Side-chain changes in a nanobody against a plant HscB domain

A helical surface that mixes nonpolar and charged side chains poses a problem of fit: a binder must cover the hydrophobic groups closely while leaving the charges hydrated or paired. The target here was such a site, on a co-chaperone HscB C-terminal oligomerisation domain-containing protein from Mesangiospermae. None of the binders was made or assayed, so all structures and binding effects are predictions.

Target sequence: MQLEGAHVDEEQTVSDPELLAEIMEIREAVEEVANPPALQQIQFQVKGSLDHWSKSFENAFKKRKFKEAITSIQRMTYYSRINEEIMRKL

Starting nanobody: QVQLQESGGGLVQPGGSLRLSCAASGFTFSDYAMGWFRQAPGKEREFVAASFQLIDITNYADSVKGRFTISTDNAKNTVYLQMNSLNSGDTAVYYCAAVNILGVLVDDGDVEEYWGQGTQVTVSS

Folding the sequences together gives this model.
Amino acid sequence: MQLEGAHVDEEQTVSDPELLAEIMEIREAVEEVANPPALQQIQFQVKGSLDHWSKSFENAFKKRKFKEAITSIQRMTYYSRINEEIMRKL
Amino acid sequence: QVQLQESGGGLVQPGGSLRLSCAASGFTFSDYAMGWFRQAPGKEREFVAASFQLIDITNYADSVKGRFTISTDNAKNTVYLQMNSLNSGDTAVYYCAAVNILGVLVDDGDVEEYWGQGTQVTVSS
């Protein structure tokens, strides 16, 4: 049983580098933007992504493709964290 | 150990209402996606409704939207299905299901799905 392996596995469950790059870009934009209208524009995009993955969850869950449903939840978690950050700045 | 027990099924007239309950034990309720499925004789088990409280997800099959409502009571570790405007197409055995969302996401564990034994709903004309 490796202690380091357990710690690393928590941080590396996502294997989609294009998604991670998108998330980083959105977080950088939220960090740089100070005015509310610009933040609200980013929020609109983030909420669109949340809606997309919510529908993906629904489709996977109803087909009992539970691994795919869980992947959708993982995606939503990233966008939900961004939305919380935006809400704190507004 | 995770256990699910459905109740509240029965005989009802068309247009009537029933509320199903699913009592869960052996887990933290909010860590799981909870769902209702149903199976009529000679048909595949089909999705009815699902809920995952951690991120406030609820969804319904098209055939039940507007008539059925899934809800939860965390203090009782129970998920409900309120069924209104019932018709003969709703006759089925209804099953509660639980899927270990956080166990997979946090611990990279295998997907586990748990099912109750089912409760019969019969809509007779």

Residues are numbered sequentially along each chain, without an antibody numbering scheme. The site centred on the target's Phe57, Phe61, Phe66, Ile70, Ile73 and Met76, interspersed with Glu58, Lys62, Arg64 and Lys67. Each candidate changed the binder and was compared with the baseline, the best design up to that point.

The first candidate carried L105V in CDR3, where leucine had touched the target's Ile70 and Gln74. Binding was evaluated computationally and was about the same. The shorter valine kept no steady contact, but elsewhere the binder's Asn59 gained a hydrogen bond to target Glu58 and its Trp115 reached Phe66, perhaps offsetting the loss. Leucine was retained.

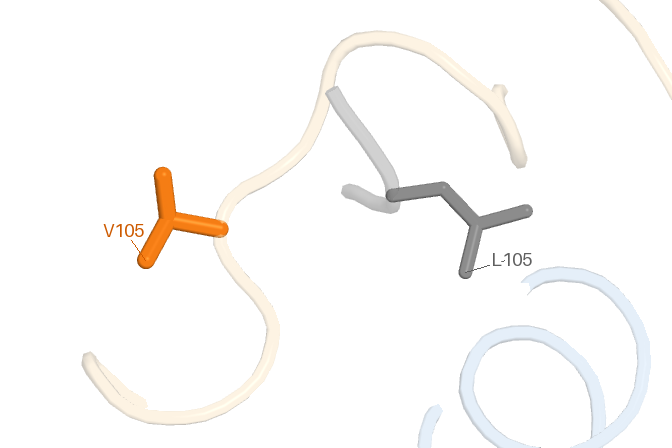
L105V, with the old binder laid onto the new pose and no target residue close enough to draw; close-ups show old side chains in gray, new ones in orange and target residues in blue. The close-ups each come from a single predicted structure, whose polar contacts are dashed; the text counts only contacts that most of the models share.

E113K reversed the charge of a CDR3 residue lying against the target's Phe66. The change seemed to hurt predicted binding and was dropped. No reliable pose emerged. With the target's Arg64 and Lys67 flanking Phe66, an added positive charge may have been repelled.

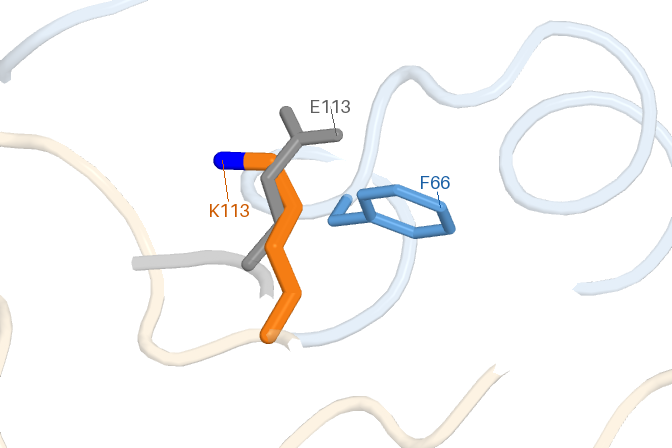
E113K beside target Phe66.

A33I/F52Y/I101V altered each CDR. Ala33 had touched the target's Phe61, Phe52 its Ile73, and Ile101 its Ile70 and Ile73. In the model, these changes rendered the binder far more potent, and the candidate became the baseline. Ile33 spanned target Phe57, Phe61 and Ile73, Tyr52 and Val101 kept their predecessors' partners, and the binder's Ile55 reached target Thr77. Isoleucine plausibly filled hydrophobic space that alanine had left empty, although no change could be credited alone.

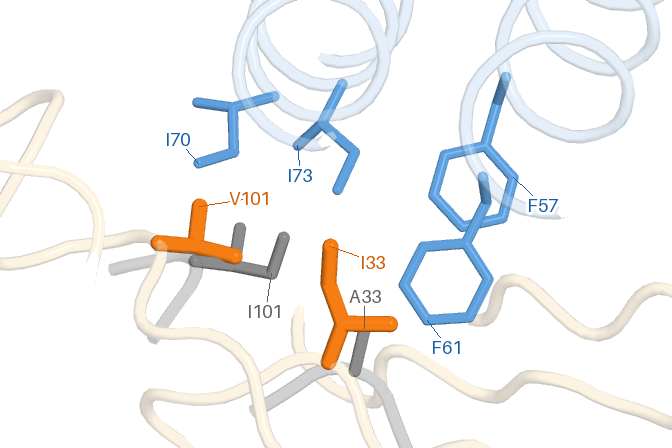
A33I and I101V with target Phe57, Phe61, Ile70 and Ile73.

A50I/Y52W/V101Y was examined next. Ala50 in CDR2 had lain against the target's Phe57 and Phe61, Tyr52 against Ile73, and Val101 against Ile70 and Ile73. Predicted binding was greatly diminished, and the baseline stood. Ile50 kept the same partners, Trp52 added target Phe57 and Met76, and Tyr101 spread to Phe57, Phe66 and Ala69, hydrogen bonding to the Phe66 backbone. The pose shifted, however, suggesting that the combined bulk displaced the binder instead of improving its fit.

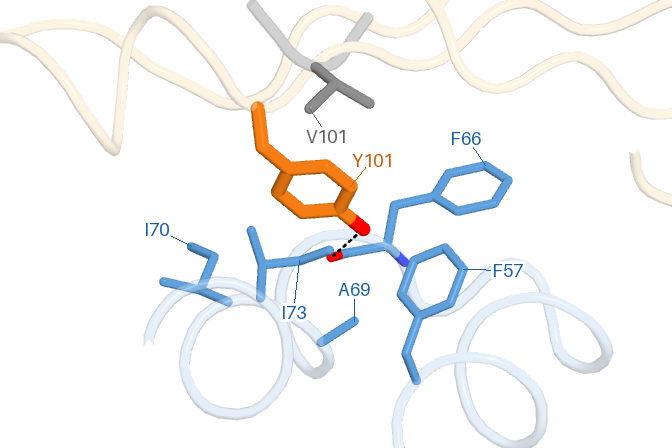
V101Y among target Phe57, Phe66, Ala69, Ile70 and Ile73.

A50I/I55P/I57V lay wholly in CDR2. Ala50 had contacted the target's Phe57 and Phe61, Ile55 its Met76 and Thr77, and Ile57 its Phe57 and Met76. Evaluation predicted that the set hurt binding severely, and it was discarded. The complex could not be modelled with confidence. Crowding at 50, a proline constraint on the loop or reduced reach at 57 could each have contributed.

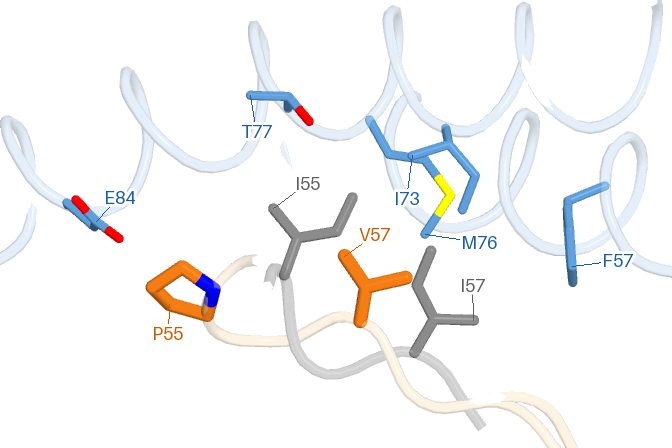
I55P and I57V with target Phe57, Ile73, Met76, Thr77 and Glu84.

Y52F/V99S removed the hydroxyl from Tyr52, which touched the target's Ile73, and made polar the CDR3 valine that touched Phe66. The pair seemed to hurt predicted binding badly and was not kept. No dependable pose was found. Phenylalanine at 52 had been compatible with the starting complex, so serine beside an aromatic ring was the likelier, though unproven, cause.

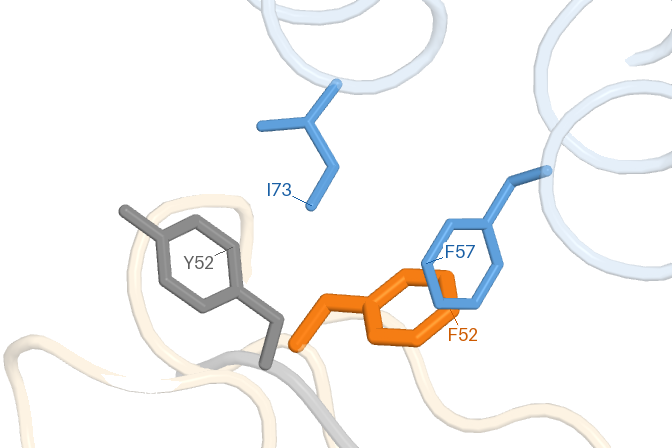
Y52F, laid onto the earlier design's pose, with target Phe57 and Ile73.

I33N/E113L replaced the isoleucine contacting the target's Phe57, Phe61 and Ile73, and the glutamate beside Phe66. The changes were expected to leave the binder far less potent and were set aside. Its placement became uncertain. An amide among nonpolar side chains would give up water without finding hydrogen-bond partners, and losing the acid may have added to the cost.

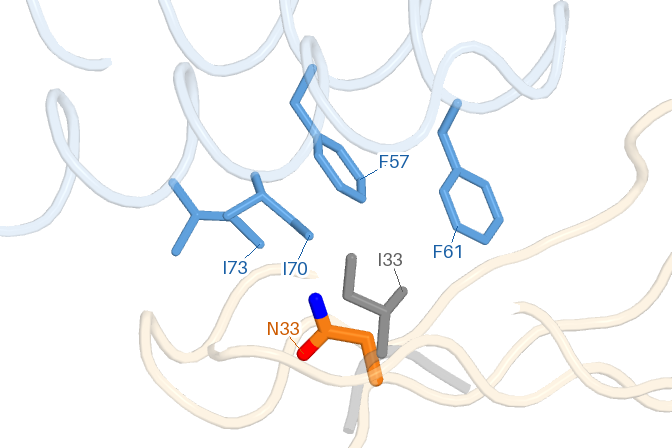
I33N, laid onto the earlier design's pose, with target Phe57, Phe61, Ile70 and Ile73.

In A50L/I57V/L105M, the original residues had touched the target's Phe57 and Phe61, Phe57 and Met76, and Ile70 and Gln74, respectively. Modelled binding was diminished, so the baseline was unchanged. The pose moved: Leu50 still met both rings, but Val57 only grazed its partners and Met105 had no lasting contact. As with isoleucine, a larger residue at 50 found no new partner and may have pushed the binder aside.

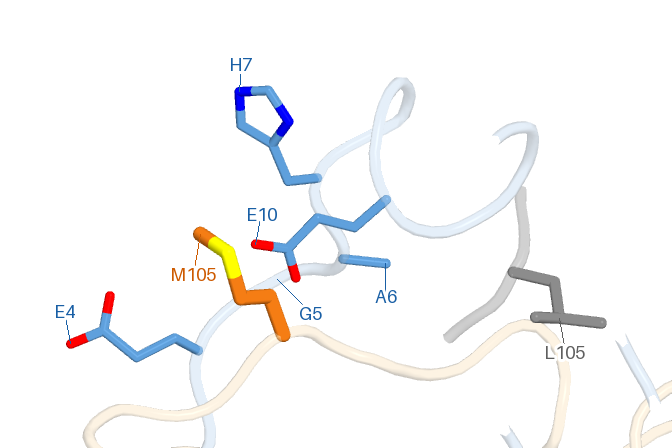
L105M, with the old binder laid onto the new pose, near target Glu4, Gly5, Ala6, His7 and Glu10.

I33F alone put a ring in place of the isoleucine that touched the target's Phe57, Phe61 and Ile73. Binding was evaluated and predicted to suffer greatly, so isoleucine stayed. No trustworthy complex was obtained. Because phenylalanine is also hydrophobic, its size and rigid shape were the probable obstacles.

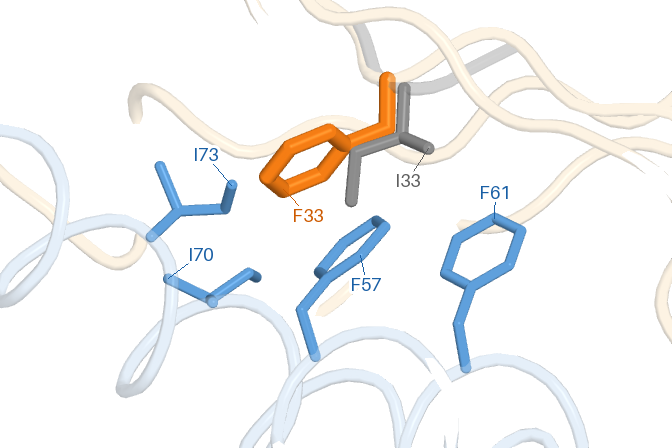
I33F with target Phe57, Phe61, Ile70 and Ile73.

Y52L/V111I/E113A changed the tyrosine on the target's Ile73, the CDR3 valine on Lys67 and the glutamate on Phe66. The set appeared to hurt computed binding heavily and was rejected. Without a credible pose, the effects of removing the ring, enlarging the valine and deleting the charge could not be separated.

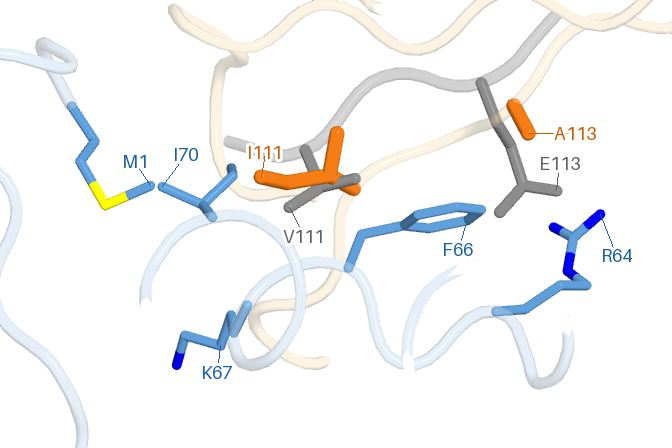
V111I and E113A with target Met1, Arg64, Phe66, Lys67 and Ile70.

N59L replaced a CDR2 asparagine that hydrogen bonded to the target's Ser54 and touched Phe57. It was predicted to leave the binder about equally potent and was not adopted. Leucine rested against target Phe57 and Glu58, while the binder's Ala50 lost Phe57. Nonpolar contact apparently made up for the hydrogen bond.

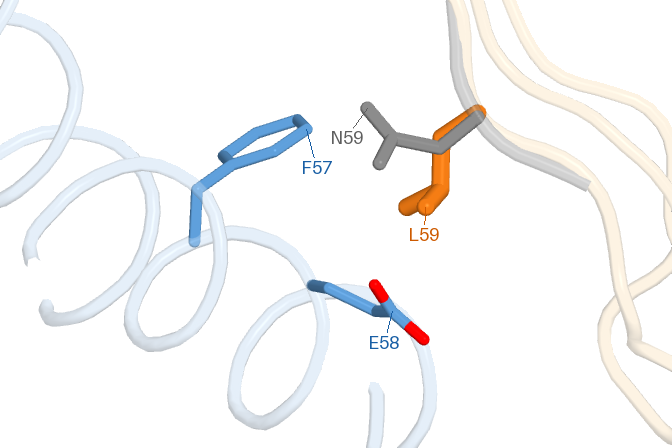
N59L, with the old binder laid onto the new pose, beside target Phe57 and Glu58.

I55L was then examined, at a CDR2 position that had touched the target's Met76 and Thr77. Predicted binding was enhanced, and this candidate became the baseline. Leucine kept Met76 and exchanged Thr77 for Ile73. Moving the branch point outward, without adding volume, probably let the side chain settle on a more hydrophobic part of the helix.

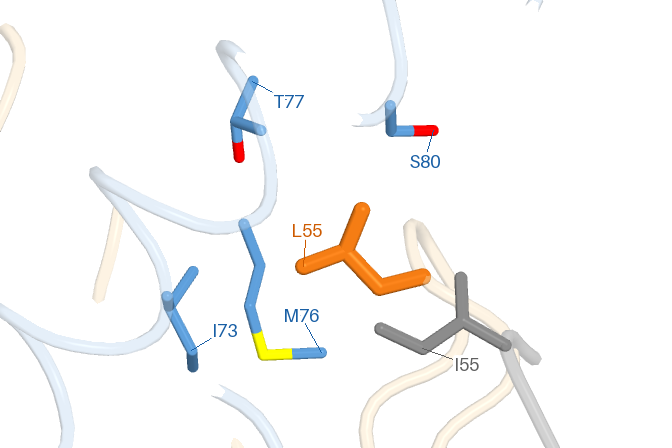
I55L with target Ile73, Met76, Thr77 and Ser80.

L55G/L105R replaced the leucines that contacted the target's Ile73 and Met76, and its Ile70 and Gln74. Evaluation indicated a large predicted loss of binding, and both leucines were kept. Gly55 merely brushed target Thr77 and Ser80, and Arg105 found no stable partner. In the shifted pose, the binder's Ile57 lost target Phe57, its Val101 lost Ile73, and its Asp56 approached the like-charged Glu84. Since shortening residue 105 had earlier been tolerated, the missing side chain at 55 was a likely cause, though arginine's charge could also have mattered.

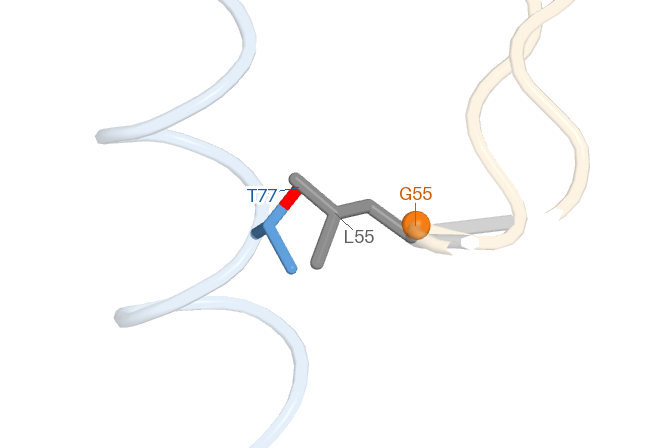
L55G, with the old binder laid onto the new pose, near target Thr77.

G103T/V104P altered CDR3, where Gly103 had no steady contact and Val104 touched the target's Ile70. The pair seemed to help predicted binding and was carried forward as the baseline. Thr103 only skimmed target Ile70 and Gln74, and Pro104 made no persistent contact. However, the binder's Val99 gained target Ile70, and its Leu105 traded Gln74 for Lys67 and Thr71. Both changes restrict the backbone, so the benefit may have come from a loop that positioned neighbouring residues better.

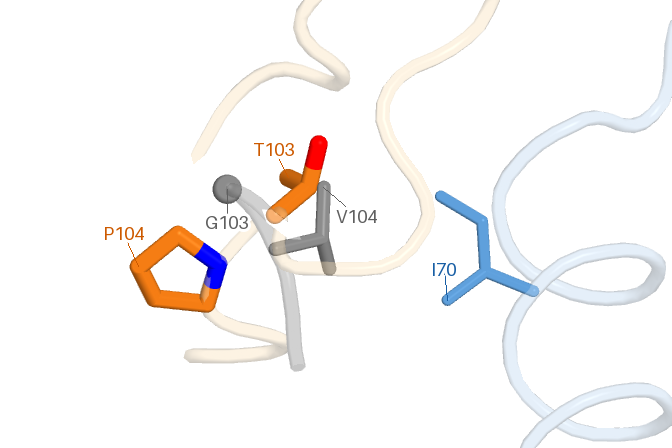
G103T and V104P near target Ile70.

I33T/Y52F/L102V changed Ile33, which touched the target's Phe57, Phe61 and Ile73, Tyr52, which touched Ile73, and Leu102 in CDR3, which had no regular partner. The model made this binder much less potent, and the baseline was retained. Thr33 lost target Ile73, Phe52 kept it, and Val102 stayed out of contact. The backbone of binder Val106 and Asp107 also lost hydrogen bonds to target Lys67. A smaller, more polar residue at 33 and a disturbed CDR3 were both plausible explanations.

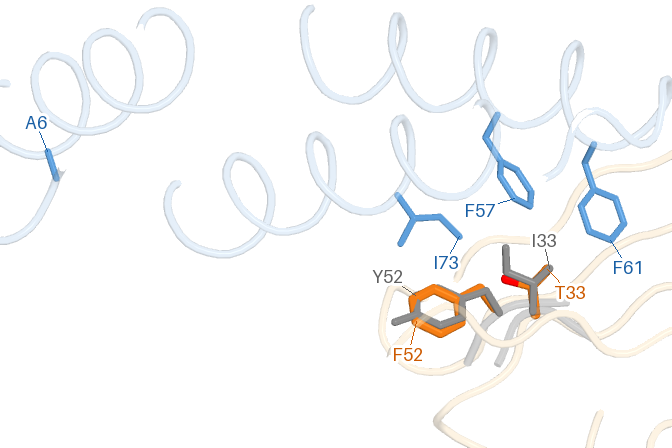
I33T and Y52F with target Ala6, Phe57, Phe61 and Ile73.

D31Y/I33F/V99L was examined as well. Asp31 in CDR1 had no steady contact, Ile33 touched the target's Phe57, Phe61 and Ile73, and Val99 its Phe66 and Ile70. Computed binding was sharply diminished, and the changes were dropped. The pose could not be assigned reliably. I33F had done comparable harm alone, so little could be inferred about the other changes.

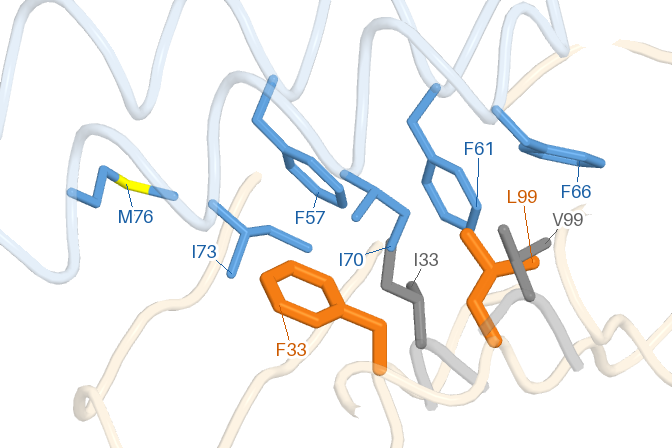
I33F and V99L with target Phe57, Phe61, Phe66, Ile70, Ile73 and Met76.

The best design combined A33I/F52Y/I55L/I101V/G103T/V104P. It had a confidently modelled interface and was predicted to bind far better than the starting nanobody.

Final sequence: QVQLQESGGGLVQPGGSLRLSCAASGFTFSDYIMGWFRQAPGKEREFVAASYQLLDITNYADSVKGRFTISTDNAKNTVYLQMNSLNSGDTAVYYCAAVNVLTPLVDDGDVEEYWGQGTQVTVSS

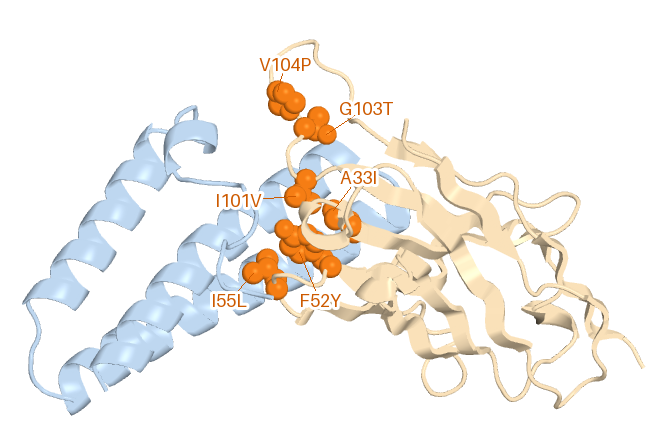
The final complex, with the target in pale blue, the binder in pale orange and side chains that differ from the start as orange spheres.

Overall, the predictions favored closely fitted, mostly medium-sized nonpolar side chains over the target's hydrophobic face. The binder's Ile33 bridged target Phe57, Phe61 and Ile73, with a small Ala50 alongside. Leu55 and Ile57 covered target Met76, Tyr52 and Val101 met Ile73, and Val99 and Val111 lay against Phe66 and Ile70. Framework Phe37, Phe47 and Trp115 covered the region from target Phe61 to Phe66. In CDR3, the models favored the Thr103 and Pro104 pair, with the backbone of residues 106, 107 and 109 hydrogen bonding to target Lys67. Positions 59 and 105 each tolerated a substitution.

The clearest changes to avoid were phenylalanine at 33 and lysine in place of Glu113, each predicted to weaken binding on its own. Polar residues at 33 or 99, extra bulk at 50, 52 or 101, and glycine or proline at 55 were also disfavored, although only in combination with other changes.